The starting design is a nanobody of 121 residues, placed against a DUF4251 domain-containing protein from Flavobacteriales.

Target: MFLTSCFSTRSVIDDNFLVDDSSYSIEGNYSITFYFPQPYGEMYADLEIYFEDNDIKSKVYWFDGEEYILIKINKTELIDNTVFIDLVDQEVGNVEMEVYFVDANSISGFYAGQFRLKGERIK

Starting nanobody: QVQLQESGGGVVGPGGSLRLACAFSGRTSSLKIEAWFRQTPGEERDFVAAIRVGSGSTSYGDFVEGRFTITRDNAKNTVNLQMNFLKPEDTADYYCAASEGRGGYPIELYWGQGTQVTVSS

In silico complex, binder last:
């Protein structure tokens, strides 16, 4: 059984998601790298996670090779230790992004249930 | 809708050079990525090189080791693969490919017919 603790430790996320002014929260901006098969390779996005009236929200800015484009988000949910983001990919429609918080500065996850992603906190 | 035609394949000795070209025709304005793959019998296609049409950024398969260069001629609407210091291991059918997609989500690629490169001693 895990206990809630200060975010200064290596394992800052447990079974109960920690949002605490004295340590850190998952709110913030993250630089995302997607790992797609060739010829696509590495692709990039910026992810913002924030709370609005106790509801988790997100913004995703996809880098299309020339500029960052704000992507339509249908829904953002926090379930256990995972943030699920239902977004509208400009080319294929509805896609789900799964985001796991590895530590205070790092995330990992999946795009469309198949493609690995990793990210680092920008601020 | 998009047609791809390779040229420039042939036979060359070890250490030699070849320049492959791929001409794109049809509805080409939607293409985002143009690439080269190669295949030896009984194996899956290997990634050789890619170039992003807008930004011009390039990537290469590990085995290329700086020996090949992909470039795009916007005026001719062609992509070229300059292959230097060729080894017998580079013997393969070389395929031009293109995608209308920006990412790796499963969007089918357009493929050319292939051009044979043979490196023989």

Numbering is sequential along each chain, not by an antibody scheme. The binder's I33, A35, F37, F47 and L109 gather around target P39, while its R52 and S99 hydrogen-bond to target Y40. In CDR3, R102 forms a salt bridge with target E91, and Y105 and P106 rest against target F115.

All structures and effects here are computed, and none has been confirmed by experiment. Each step makes substitutions in the template, the best design so far.

## Step 1: A50F, R102Q, Y105R, L109V

Upon these substitutions, the complex is predicted to form far less readily. The variant has no reliable pose. Losing R102's charge beside target E91, or putting a charge where Y105 meets nonpolar target residues, might contribute.

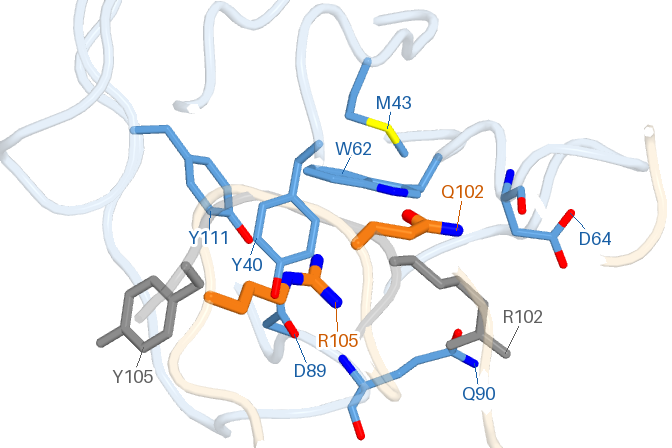
Y105R and R102Q overlaid on the earlier pose near target W62, D89 and Y111, with old side chains gray, new ones orange and target residues blue. The close-ups each come from a single predicted structure, whose polar contacts are dashed; the text follows the consensus of the predictions, so the two can differ.

## Step 2: L31I, E34M, R52K, G101P

Following these substitutions, the target is expected to be bound better. K52 keeps arginine's hydrogen bond to the target's Y40 backbone and adds one to its E42 backbone. P101 meets target M43, while positions 31 and 34 make no lasting contact. Binder K32 also gains a salt bridge to target E66, and S59 a hydrogen bond to target Q38. No single substitution can be credited, and all four enter the template.

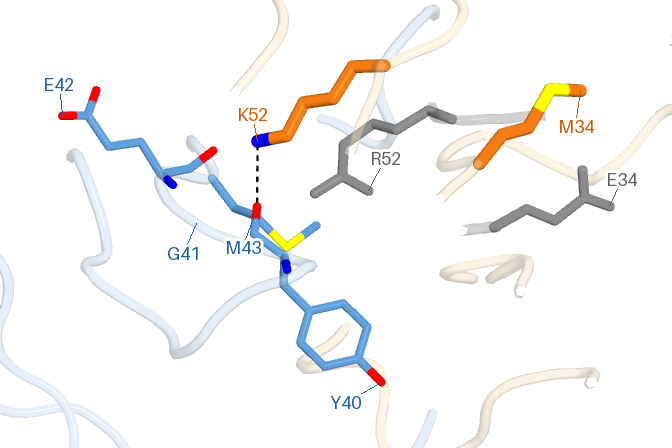
R52K and E34M, with target Y40 through M43.

## Step 3: E100R, R102P, I107R, L109G

Predicted binding by this CDR3 variant trails the template's by far, and its placement is uncertain. Proline cannot reproduce R102's salt bridge to target E91, and glycine lacks the side chain that L109 lays on target P39 and Y40. Either loss could matter.

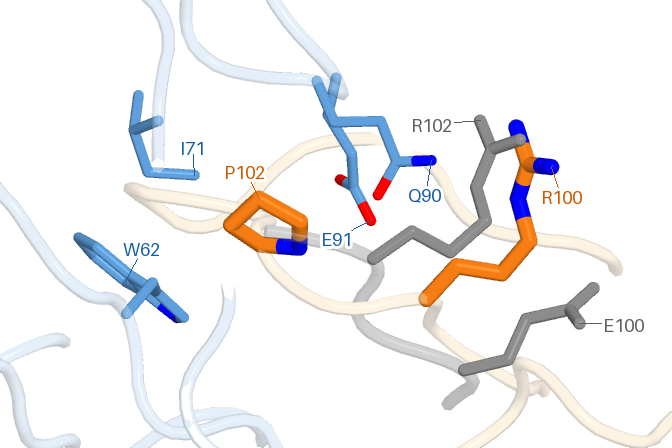
R102P and E100R, with target W62, I71, Q90 and E91.

## Step 4: G104N

Bearing G104N, the binder is modelled to bind much less strongly. Glycine only grazes the target, whereas asparagine presses against its F34, W62 and Y111 and makes a backbone hydrogen bond to its D89. However, R102 loses its salt bridge. A polar amide probably suits these aromatic surroundings poorly.

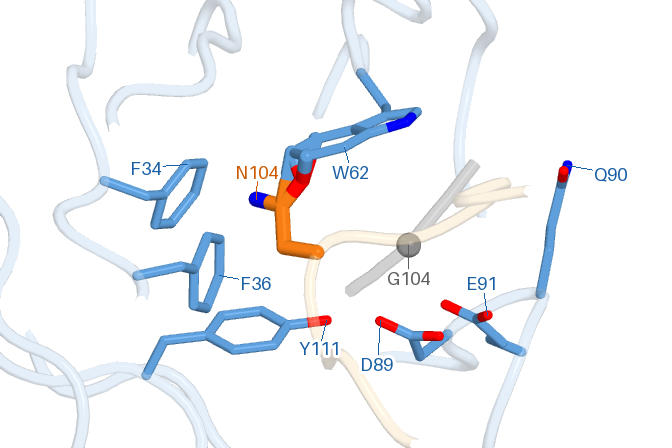
G104N, with target F34, W62, D89 and Y111.

## Step 5: P106Y

With P106Y, the binder appears in the prediction to bind less tightly. Tyrosine stays against target Y40, adds a backbone hydrogen bond to it, and trades target M43 for E91. Nearby, binder R102 and G103 lose backbone hydrogen bonds to target E91 and Q90, suggesting that proline helps hold CDR3 in shape.

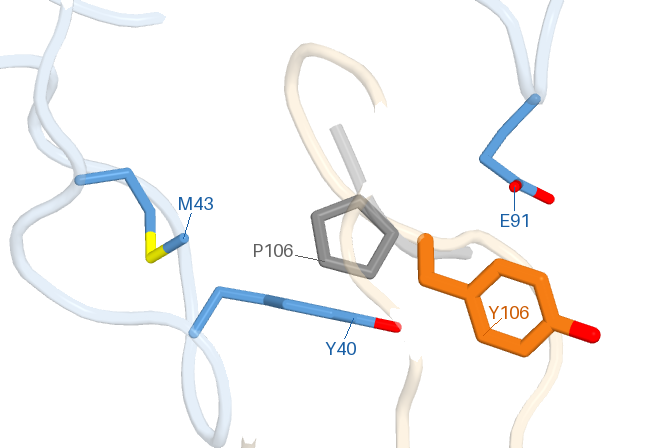
P106Y, with target Y40, M43 and E91.

## Step 6: G104P

Upon G104P, the complex is predicted to form far more readily. Proline nestles against target F34, W62, I71, D89 and Y111, and R102 keeps its salt bridge. Asparagine reaches the same aromatic residues, so filling the space is not enough. The advantage likely comes from a nonpolar ring that also stiffens the loop. G104P joins the template.

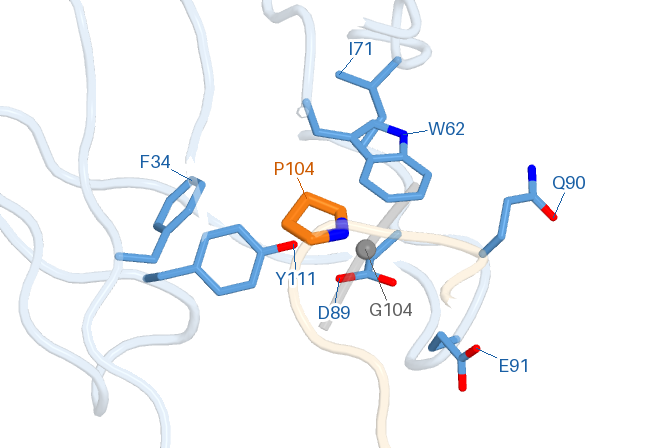
G104P, with target F34, W62, I71, D89 and Y111.

## Step 7: K32S, V53I, G103M, Y105G

Following these substitutions, the target is expected to be bound much worse. The pose shifts, and M103 reaches target W62, I71 and L87. Meanwhile, S32 loses the salt bridge to target E66, and G105 gives up tyrosine's contacts with target F36, P37, Y40 and F115. These losses may outweigh what methionine adds.

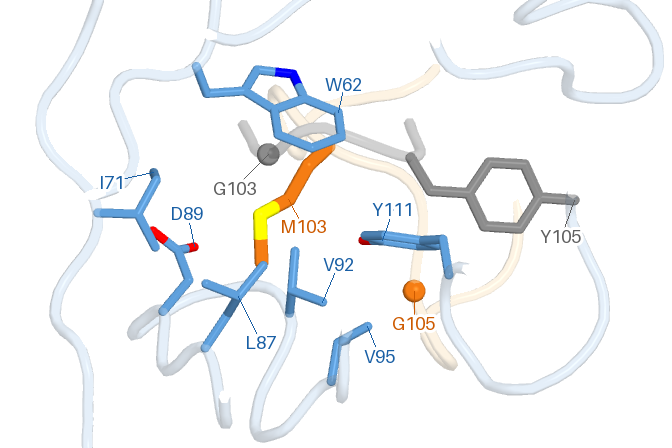
G103M and Y105G, with target W62, I71, L87 and V92.

## Step 8: A35G, S59N, Y105F, P106L

Computed binding by this variant falls far short of the template's. F105 moves over to target I71, L87 and V95, while L106 takes over tyrosine's contacts with target F36 and F115. N59 lacks serine's hydrogen bond to target Q38, and G35 loses a faint touch on target P39. Even conservative-looking swaps can accompany a rearranged interface.

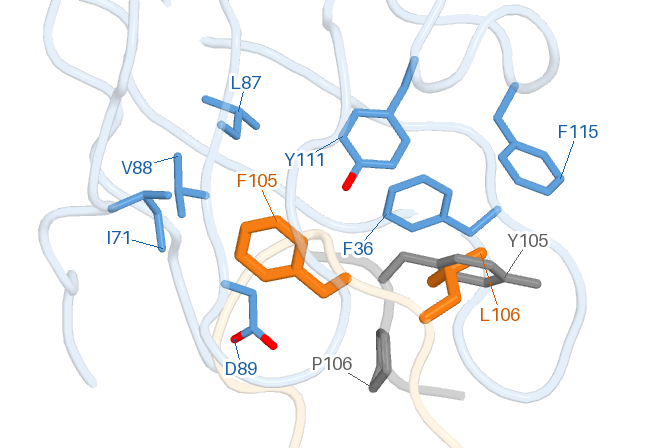
Y105F and P106L, with target F36, I71, L87 and F115.

## Step 9: I107G

Bearing I107G, the binder is predicted to bind more strongly. Glycine keeps the backbone hydrogen bond to target Y40 but gives up the one to E91, along with the contact on V92. Binder Y105 now reaches target V92, and P104 reaches target F36. Removing the side chain may let these neighbors settle better. I107G is carried forward.

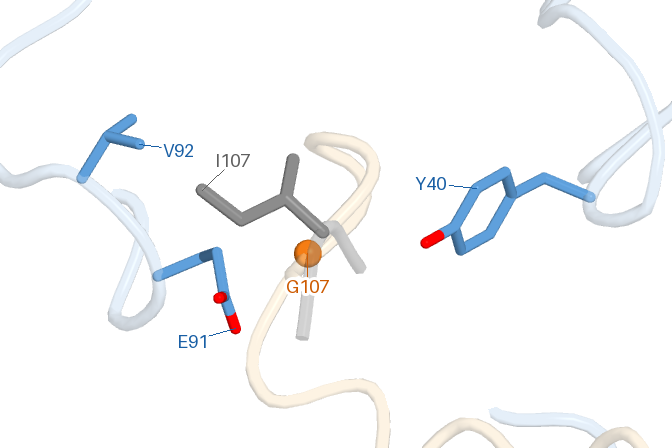
I107G, with target Y40, E91 and V92.

## Step 10: E100T, P101Q, G103S, E108D

With these substitutions, the modelled binder appears to bind much less tightly. Positions 100 and 108 have little target contact before or after. S103 gains a hydrogen bond to target Y111, but Q101 leaves target W62 for E91, the pose moves, and K32 loses its hold on target D64 and E66. The new bond apparently cannot compensate.

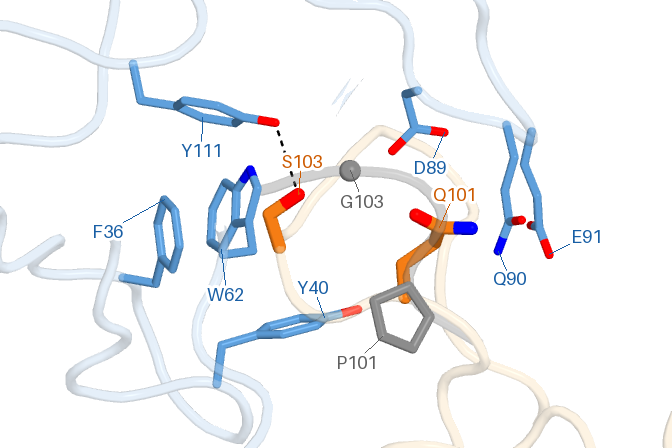
G103S and P101Q near target W62, E91 and Y111, with the old binder overlaid on the new pose.

## Step 11: P101G, R102Y, P106F, G107P

Upon these substitutions, the complex is predicted to form much less readily. Y102 turns toward target M43 and D64, abandoning the E91 salt bridge. G101 leaves target W62, F106 only brushes the target, and P107 loses the backbone bond to target Y40. K32's salt bridge also goes. Relocating prolines probably distorts the loop, though the causes cannot be separated.

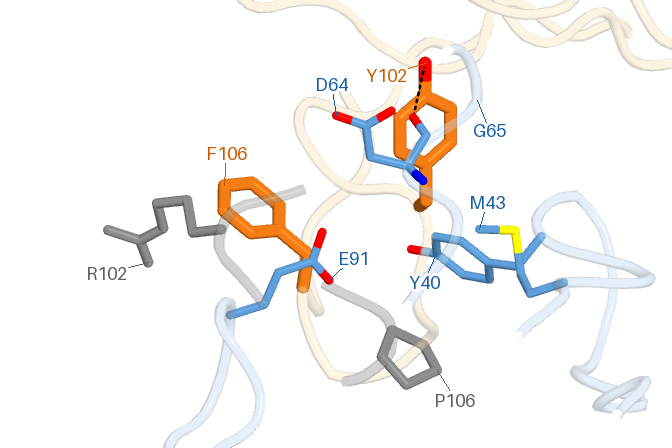
R102Y and P106F near target Y40, M43, D64 and E91, with the old binder overlaid on the new pose.

## Step 12: R102F

Following R102F, the target is expected to be bound worse. Phenylalanine still lies against target Q90 and makes a backbone hydrogen bond to target E91, but it cannot form a salt bridge. With no other contacts reported to change, this is the clearest sign that the positive charge helps.

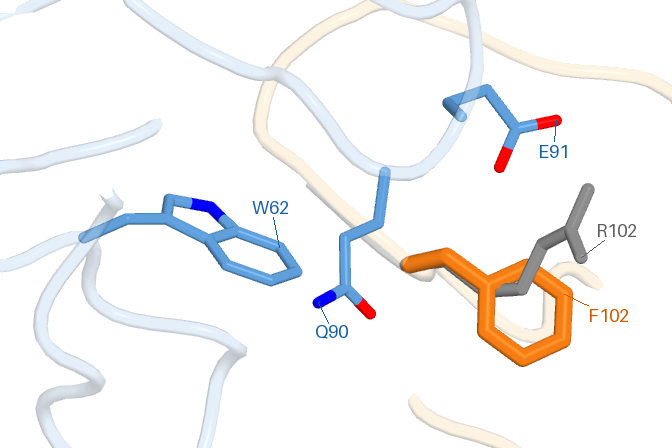
R102F, with target W62, Q90 and E91.

## Step 13: S99T, R102Y, P106L, E108F

Predicted binding by this variant lags far behind the template's. No dependable pose emerges, so new contacts cannot be read. S99 and E108 only skim the target in the template, making the loss of R102's charge and P106's ring the likelier causes.

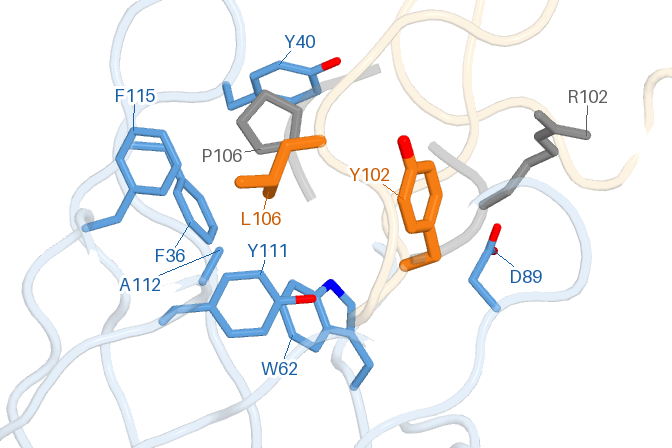
P106L and R102Y, with target F36, Y40, W62 and F115.

## Step 14: P106A

Bearing P106A, the binder is computed to bind far less strongly. Proline touches target F36, Y40 and F115, while alanine retains only Y40. Binder Y105 also trades target A112 for F36. Alanine may be both too small and too flexible for this aromatic patch.

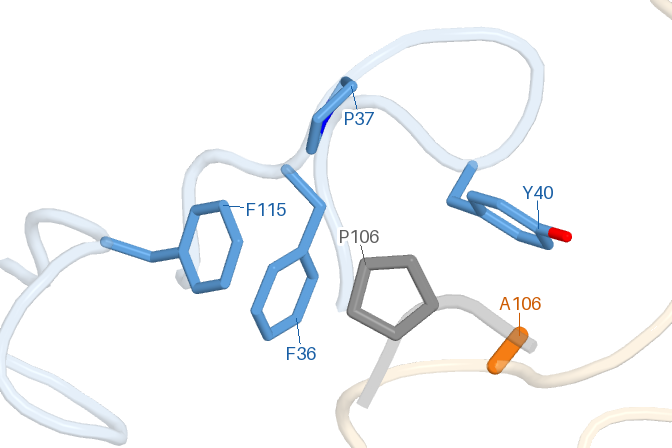
P106A, with target F36, P37, Y40 and F115.

## Step 15: S55G, S59A, R102P, L109W

With these substitutions, the binder appears in the model to bind far less tightly, and it finds no trustworthy pose. The side chains that bond to target Q38 and E91 are both gone, and tryptophan may crowd target P39 and Y40. Their separate effects are unknown.

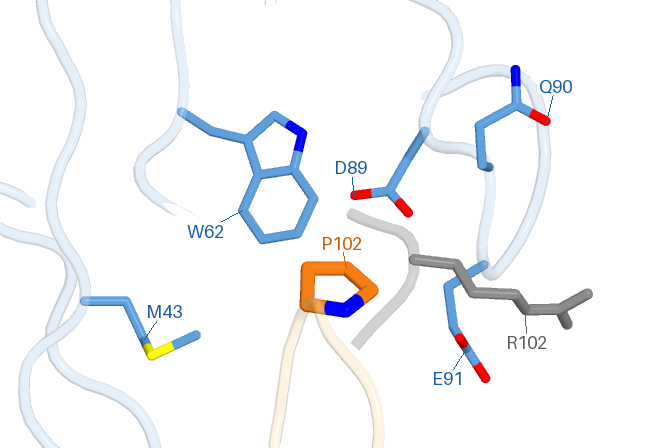
R102P overlaid on the earlier pose, with target W62, Q90 and E91.

## Step 16: P106V

Upon P106V, the complex is predicted to form far less readily. Valine is nonpolar and close to proline in size, yet like alanine it keeps target Y40 and loses F36 and F115. Taken with the tyrosine result, this suggests that proline's ring shape and backbone constraint matter more than bulk.

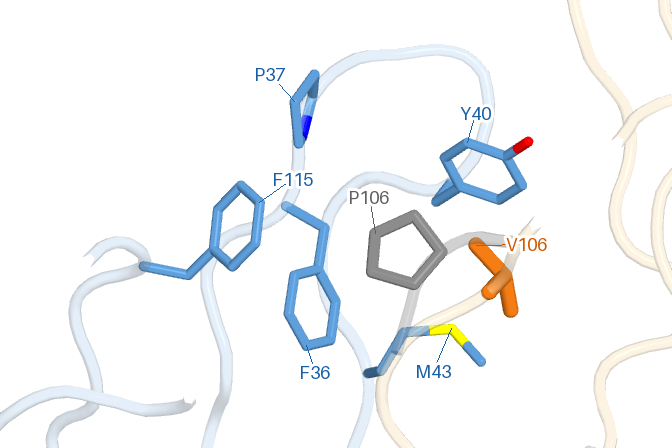
P106V, with target F36, P37, Y40 and F115.

## The final design

The best design is the template from step 9, carrying L31I, E34M, R52K, G101P, G104P and I107G. Its interface is confidently modelled, and its predicted binding is far better than the start's.

Final nanobody: QVQLQESGGGVVGPGGSLRLACAFSGRTSSIKIMAWFRQTPGEERDFVAAIKVGSGSTSYGDFVEGRFTITRDNAKNTVNLQMNFLKPEDTADYYCAASEPRGPYPGELYWGQGTQVTVSS

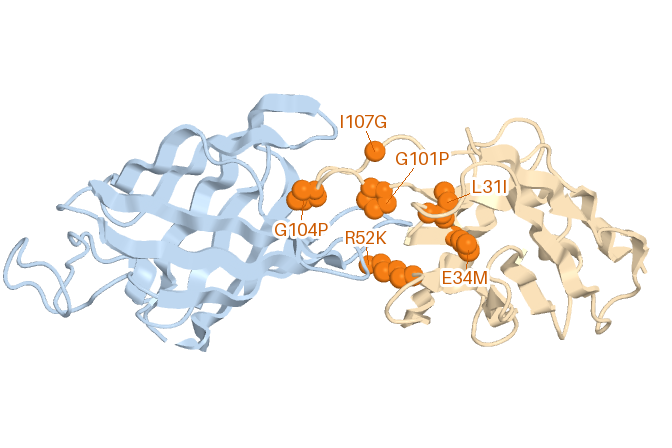
The final complex, with the target pale blue, the binder pale orange and side chains that differ from the start as orange spheres.

The predictions favor a CDR3 that sets compact, rigid rings against the target's aromatic residues. Proline at binder position 104 fits among target F34, F36, W62, I71 and Y111, and proline at 106 meets target F36, Y40 and F115. Glycine is preferred to isoleucine at 107, and arginine at 102 supplies a positive partner for target E91.

Other contacts look worth keeping, though none is tested alone. Binder Y105 covers target V92, Y111, A112 and F115, and P101 touches target W62. Binder K32 pairs with target E66, K52 bonds to the target's Y40 and E42 backbone, and S59 bonds to target Q38. Nonpolar binder side chains at 33, 35, 37, 47, 50 and 109 surround target P39.

The predictions argue against asparagine at 104, removing the charge at 102, and replacing proline at 106, even when the replacement makes new contacts of its own.